The target is a bacterial RNA polymerase sigma factor.

Target sequence: MVAIVDPDEDLVRRVGQGDPAAAQTLVSRKLPRILSLAQRMLGDAVEAEDVAQETMLKAWRQAPRWTPGKARFDTWLHRVALNLCYDRLRRRREIPTDTPPDRPDEGPAPDRGLLAAETGVRVTAALKRLPDRQREAIVLCHYQELSNIDAAALMEISVEALESLLSRGRRALRLALSDIGPGSIRGDGR

Starting binder sequence: DRRRLRRELRDLASALRIVSRLIDAFGDLIRNGDDDDDDDDAPHLEVSIEVFRRFERDFAETARRA

Structure prediction before any mutation:
Amino acid sequence: MVAIVDPDEDLVRRVGQGDPAAAQTLVSRKLPRILSLAQRMLGDAVEAEDVAQETMLKAWRQAPRWTPGKARFDTWLHRVALNLCYDRLRRRREIPTDTPPDRPDEGPAPDRGLLAAETGVRVTAALKRLPDRQREAIVLCHYQELSNIDAAALMEISVEALESLLSRGRRALRLALSDIGPGSIRGDGR
Amino acid sequence: DRRRLRRELRDLASALRIVSRLIDAFGDLIRNGDDDDDDDDAPHLEVSIEVFRRFERDFAETARRA
Repeated sequence: MVAIVDPDEDLVRRVGQGDPAAAQTLVSRKLPRILSLAQRMLGDAVEAEDVAQETMLKAWRQAPRWTPGKARFDTWLHRVALNLCYDRLRRRREIPTDTPPDRPDEGPAPDRGLLAAETGVRVTAALKRLPDRQREAIVLCHYQELSNIDAAALMEISVEALESLLSRGRRALRLALSDIGPGSIRGDGR
Repeated sequence: DRRRLRRELRDLASALRIVSRLIDAFGDLIRNGDDDDDDDDAPHLEVSIEVFRRFERDFAETARRA
């Protein structure tokens, strides 16, 4: 068995030993990424902060017990965060009223003031409309910049299934953003 | 790039809120920590509180300058 190279191994060990500089570095590297992942998955800033906080708490309690060699710390951390996200998404689906299989709307388009200049707000809304697994694939591969191989392993699916989710998710995002934002820039017959 | 800076400040504010809540959570664990001496977490959590408080001060200072 080839040993897994984990760029965070020394950092996590030192955090578990109470090294203040290591702790600062780990927070600086991981908290923004985990918060971003939760924000993209949930589309709700309050819930995203709750997930990020709980993820980091679990990370801090695990650091003294972390066993190198089984998985990268970053992979474990992403899995913890995603599990917490899916717990919240599952609770949304437990609404007593039957929800159609194809949710017609996540909600009406947000009140459209002058927010056309904030591409991030529009992207967030479009992400919320994706099926959960398509959103997860986009978040892991595009925003978290994991390789397709690493993202597929994390999601526990084949690389081919991941590529299918990415293809469908990217197409849906392109259509959603093109129809609203850049529709006026498309010339005829192009 | 003022839009990039504004986004970074919002992310920093979220991070500061999370760090503050972690400090509170760690304090609760230490305060509510049983007199079960098997729990080695208290020294680790106490160091973490001090680190997070410094982190919080440094980020607040950076946000004021931006």

All structures and binding effects described here come from computer modelling, and none has been measured.

What does S48N, in the binder's second helix, do to the starting design? Predicted affinity falls, and the starting design remains the baseline. S48 lies against the target's W60 and hydrogen-bonds to it, whereas the mutant cannot be placed on the target with confidence. Asparagine can also form hydrogen bonds, but it is larger and may not fit beside the tryptophan ring.

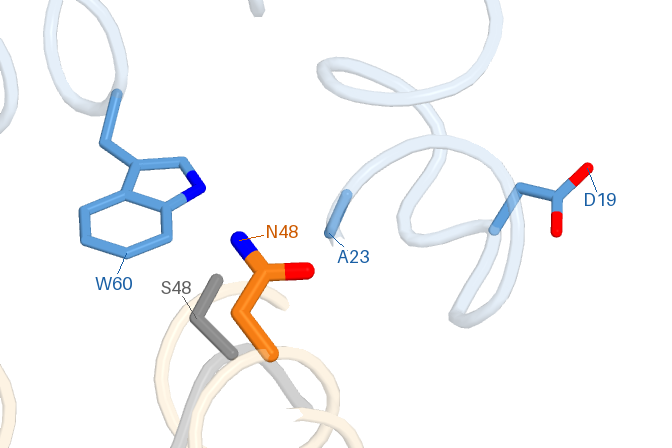
S48N near the target's D19, A23 and W60, with the old side chain gray, the new one orange and target residues blue. In every panel, a dashed line is a polar contact in that particular model; some don't hold up in repeat predictions, and the text doesn't count them.

How does the binder fare with I18F, R21K and L22H together in its first helix? It is predicted to bind more weakly, so the baseline stands. I18 rests on the target's L31, L35, E49 and Q53, and L22 on its Q53, M56 and L57. R21 forms a salt bridge with the target's D50 and a hydrogen bond with Q53. The mutant has no reliable pose. A bulky ring at 18, a polar ring at 22 or lysine's shorter reach could each be responsible.

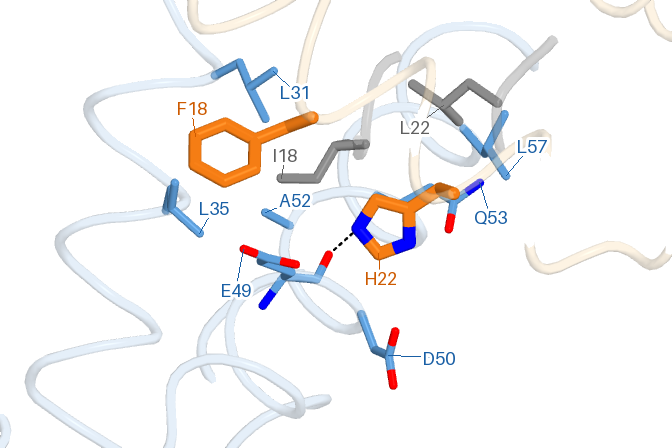
I18F and L22H with the target's L31, L35, E49, D50, A52, Q53 and L57.

What follows from D41E, which lengthens an acidic side chain in the second helix? Predicted affinity rises, and this mutant becomes the baseline. D41 forms salt bridges with the target's R61 and R65, while E41 pairs only with R61. The binder's S48 also stops packing against the target's W60, and its V51 leaves the target's Q24. Glutamate may meet R61 at a better angle, but the contacts alone do not explain the gain.

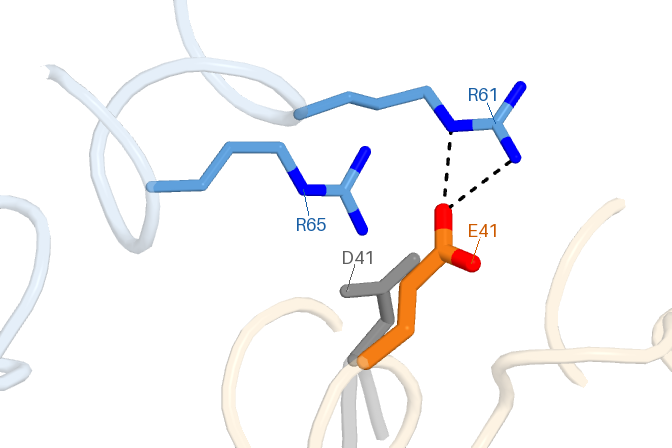
D41E beside the target's R61 and R65.

What if R6V, E41M and F52M are applied to that baseline? The mutant is predicted to bind far more weakly and is set aside, with no dependable placement on the target. The binder's R6 has no lasting target contact, but E41 pairs with the target's R61 and F52 lies on its V27 and W60. Methionine supplies neither a negative charge nor a flat aromatic face, so either loss could matter.

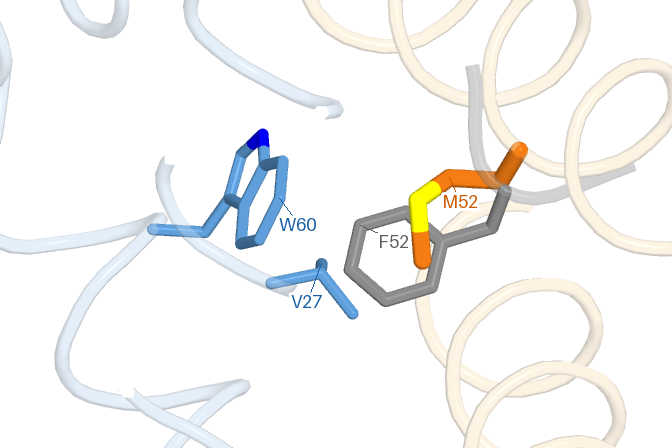
F52M with the target's V27 and W60.

Where do V19P, F26I and D58E lead? Predicted affinity falls steeply, leaving the baseline unchanged and the mutant's pose uncertain. In the baseline, V19 only grazes the target's L31, F26 covers its L57 and W60, and D58 hydrogen-bonds to its Q24. Proline in the middle of the first helix probably disrupts the backbone, though losing the ring at 26 or lengthening the acid at 58 may contribute.

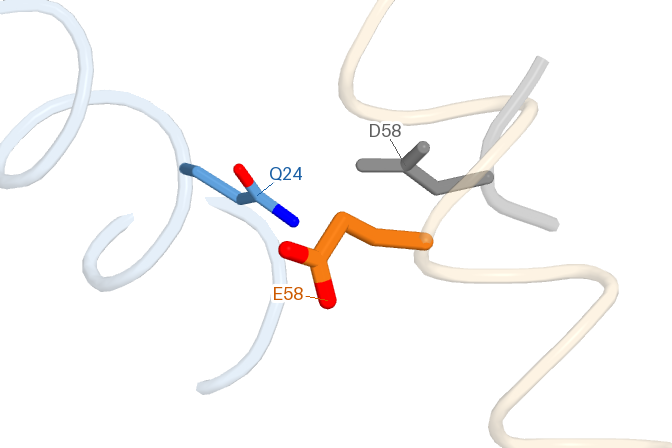
D58E, overlaid on the baseline's pose, beside the target's Q24.

What is the effect of reversing a charge in the first helix with R17E? Predicted binding is much weaker, and the binder keeps R17. That arginine forms a salt bridge with the target's E49. Glutamate would put like charges face to face, a likely reason why no convincing complex emerges.

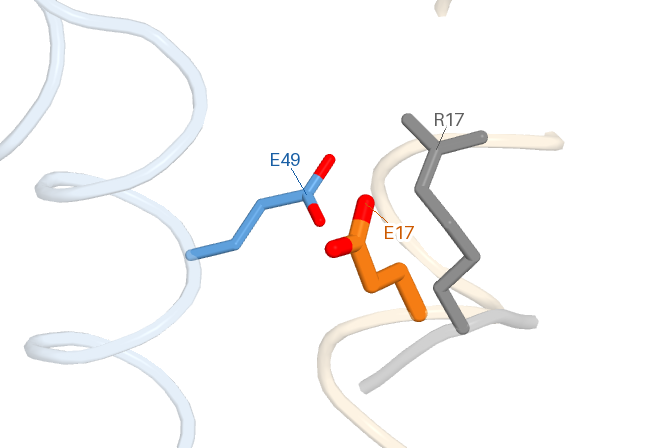
R17E, overlaid on the baseline's pose, beside the target's E49.

How do R6K, V47F and D58T compare with the baseline? Together they lower predicted affinity sharply, and none is kept. The binder's R6 makes no persistent target contact, V47 sits against the target's G18, and D58 hydrogen-bonds to its Q24. The mutant lacks a trustworthy pose. Phenylalanine may be too large to lie so near the target's backbone, or threonine may fail to reach Q24.

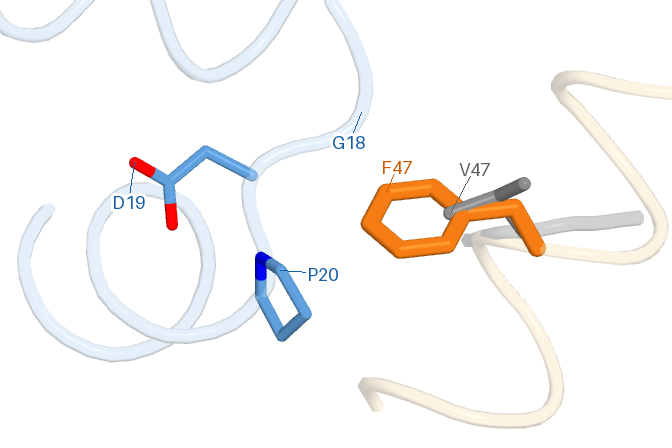
V47F near the target's G18, D19 and P20.

What comes of combining R17K, R21Q and F26L in the first helix? The mutant is predicted to bind far more weakly, and the baseline holds. With its pose unresolved, only the old contacts offer clues. Lysine keeps the charge facing the target's E49 but shortens the reach, glutamine cannot form a salt bridge with its D50, and leucine offers its L57 and W60 less surface. Any of these could contribute.

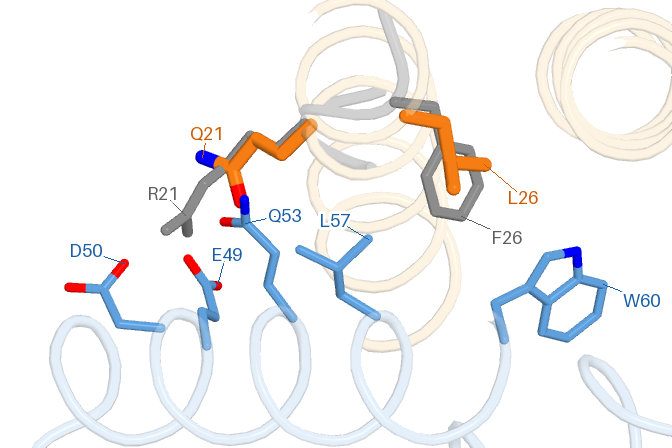
R21Q and F26L with the target's E49, D50, Q53, L57 and W60.

What happens when V47T swaps a methyl for a hydroxyl in the second helix? Predicted affinity rises, and T47 joins E41 in the baseline. Threonine sits against the target's G18 just as valine does, while the binder's H44 loses contact with the target's G16. A polar group of similar size may suit this loop's backbone, but no new hydrogen bond appears to account for the gain.

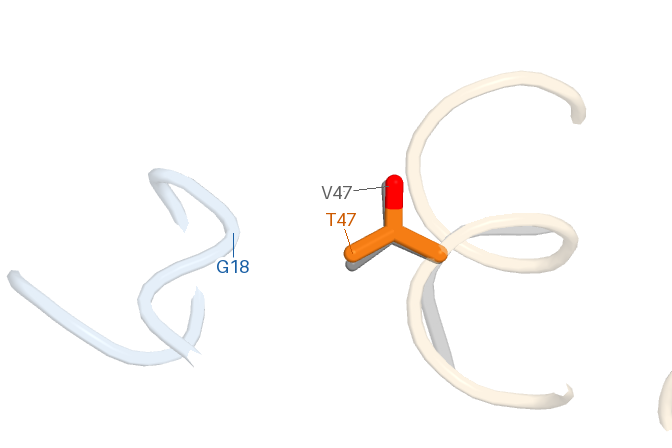
V47T against the target's G18.

What do S48A, R54G and F59Y, all in the second helix, do together? The mutant is predicted to bind more tightly, and all three are carried forward. A48 packs against the target's W60, replacing serine's hydrogen bond with a nonpolar contact. Binder positions 54 and 59 have no sustained target contact before or after. Small, helix-favoring alanine plausibly suits the ring, although its share of the gain cannot be separated out.

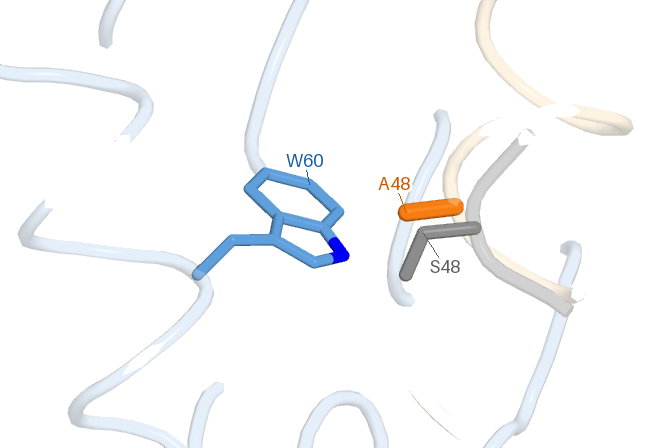
S48A beside the target's W60.

How does A48W at the same site turn out? Predicted affinity drops sharply, so A48 stays. Alanine fits against the target's W60, but the tryptophan mutant finds no credible pose. Taken with S48N, this suggests that the space admits only a very small side chain.

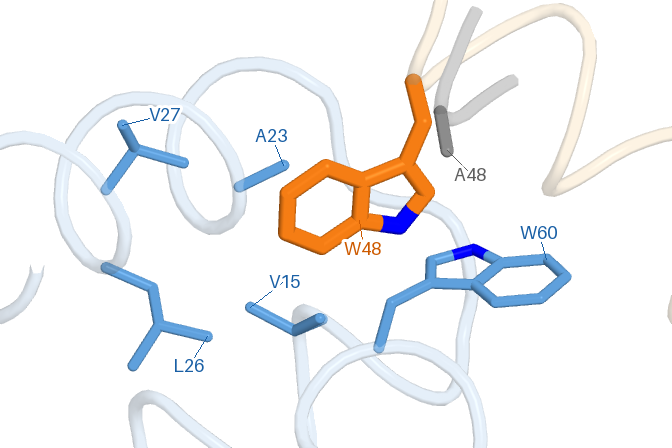
A48W among the target's V15, A23, L26, V27 and W60.

What results from D11L, A15T and L16I in the first helix? Predicted binding tightens, and this mutant is the new baseline. None of the original residues holds a regular target contact. Now T15 packs against the target's L31 and L11 brushes its L35, while I16 remains clear. Elsewhere, the binder's H44 stops packing on the target's W60, and its V51 leaves the target's A23. Wider coverage of the leucine patch may outweigh those losses, though no single mutation can be credited.

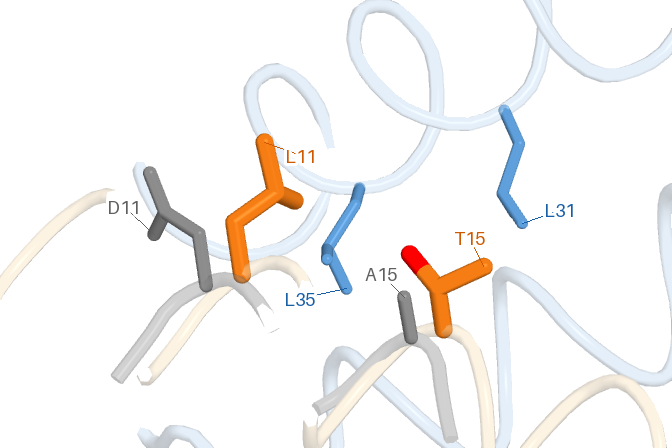
A15T and D11L with the target's L31 and L35.

How does the baseline respond to L9A, L29S and H44R? Predicted affinity falls a long way, and the mutations are dropped. L29 packs against the target's L57 and R61, whereas S29 only hydrogen-bonds to R61. H44 touches the target's G16 and P64 and hydrogen-bonds to the backbone of W60, but R44 retains only P64. Binder position 9 stays off the interface. The binder's A48 picks up packing with W60, while its S14 and F55 lose packing with the target's E49 and A23, respectively. The lost nonpolar surface and backbone hydrogen bond are plausible causes.

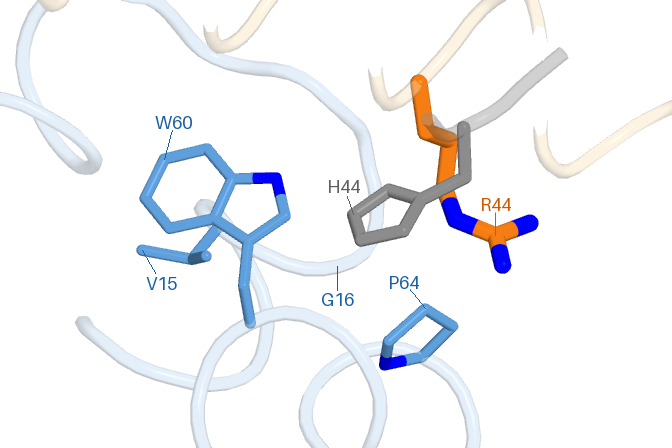
H44R with the target's V15, G16, W60 and P64.

What about D37E, in the loop between the binder's helices? Predicted affinity is essentially unchanged, and the baseline is retained. Neither acid engages the target consistently, so the extra length probably has nothing to act on.

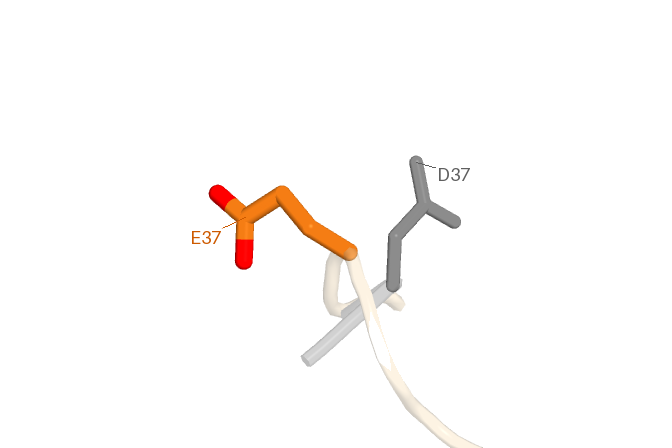
D37E, with no target residue close enough to be drawn.

What do R3E, R7Q and A66L, near the binder's ends, bring about? The mutant is predicted to bind about as tightly as the baseline and is not adopted. None of these positions keeps contact with the target before or after, which may explain their tolerance. The binder's H44 regains packing against the target's W60, without evident benefit.

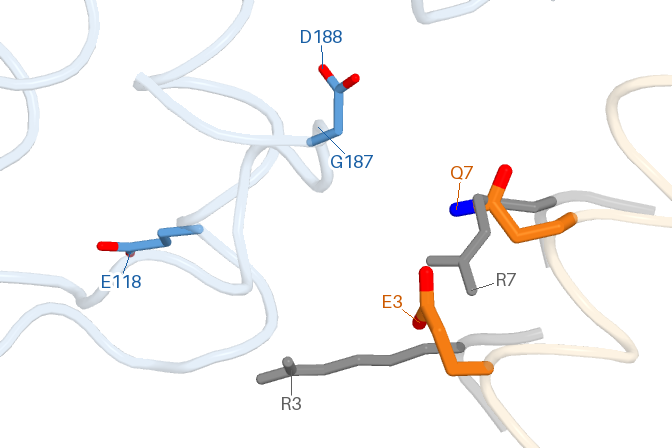
R3E and R7Q with the target's E118, G187 and D188.

The best design carries D11L, A15T, L16I, D41E, V47T, S48A, R54G and F59Y. It has a confidently modelled interface and is predicted to bind far more tightly than the starting design.

Final binder sequence: DRRRLRRELRLLASTIRIVSRLIDAFGDLIRNGDDDDDDDEAPHLETAIEVFRGFERDYAETARRA

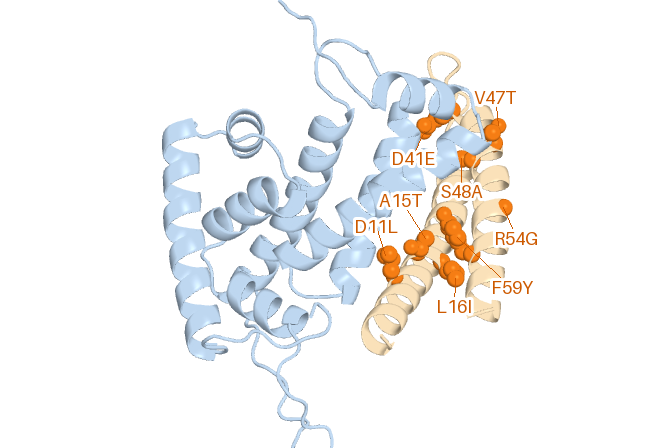
The final complex, with the target pale blue, the binder pale orange and side chains that differ from the start as orange spheres.

For this target, the predictions favor a nonpolar core bordered by complementary charges. Binder I18, L22 and L29, joined by T15, cover the target's L31, L35, M56 and L57. Aromatic F26 and F52 lie against the target's W60, with binder V51 and F55 extending along its P20 to V27 stretch. Binder R17 and R21 meet the target's E49 and D50, E41 and D39 meet its R61 and R65, and H44 hydrogen-bonds to its backbone at W60. Evidence from single mutations supports a positive charge at binder position 17, glutamate at 41, threonine at 47 and a very small side chain at 48.

The predictions argue against an acid at 17 or bulk at 48. Less directly, since these mutations come in groups, they also discourage proline in the first helix, a large ring at 47, polar replacements for the core leucines, and loss of the aromatic rings or H44. The tested positions at the binder's ends and at 37 in its loop make little predicted difference.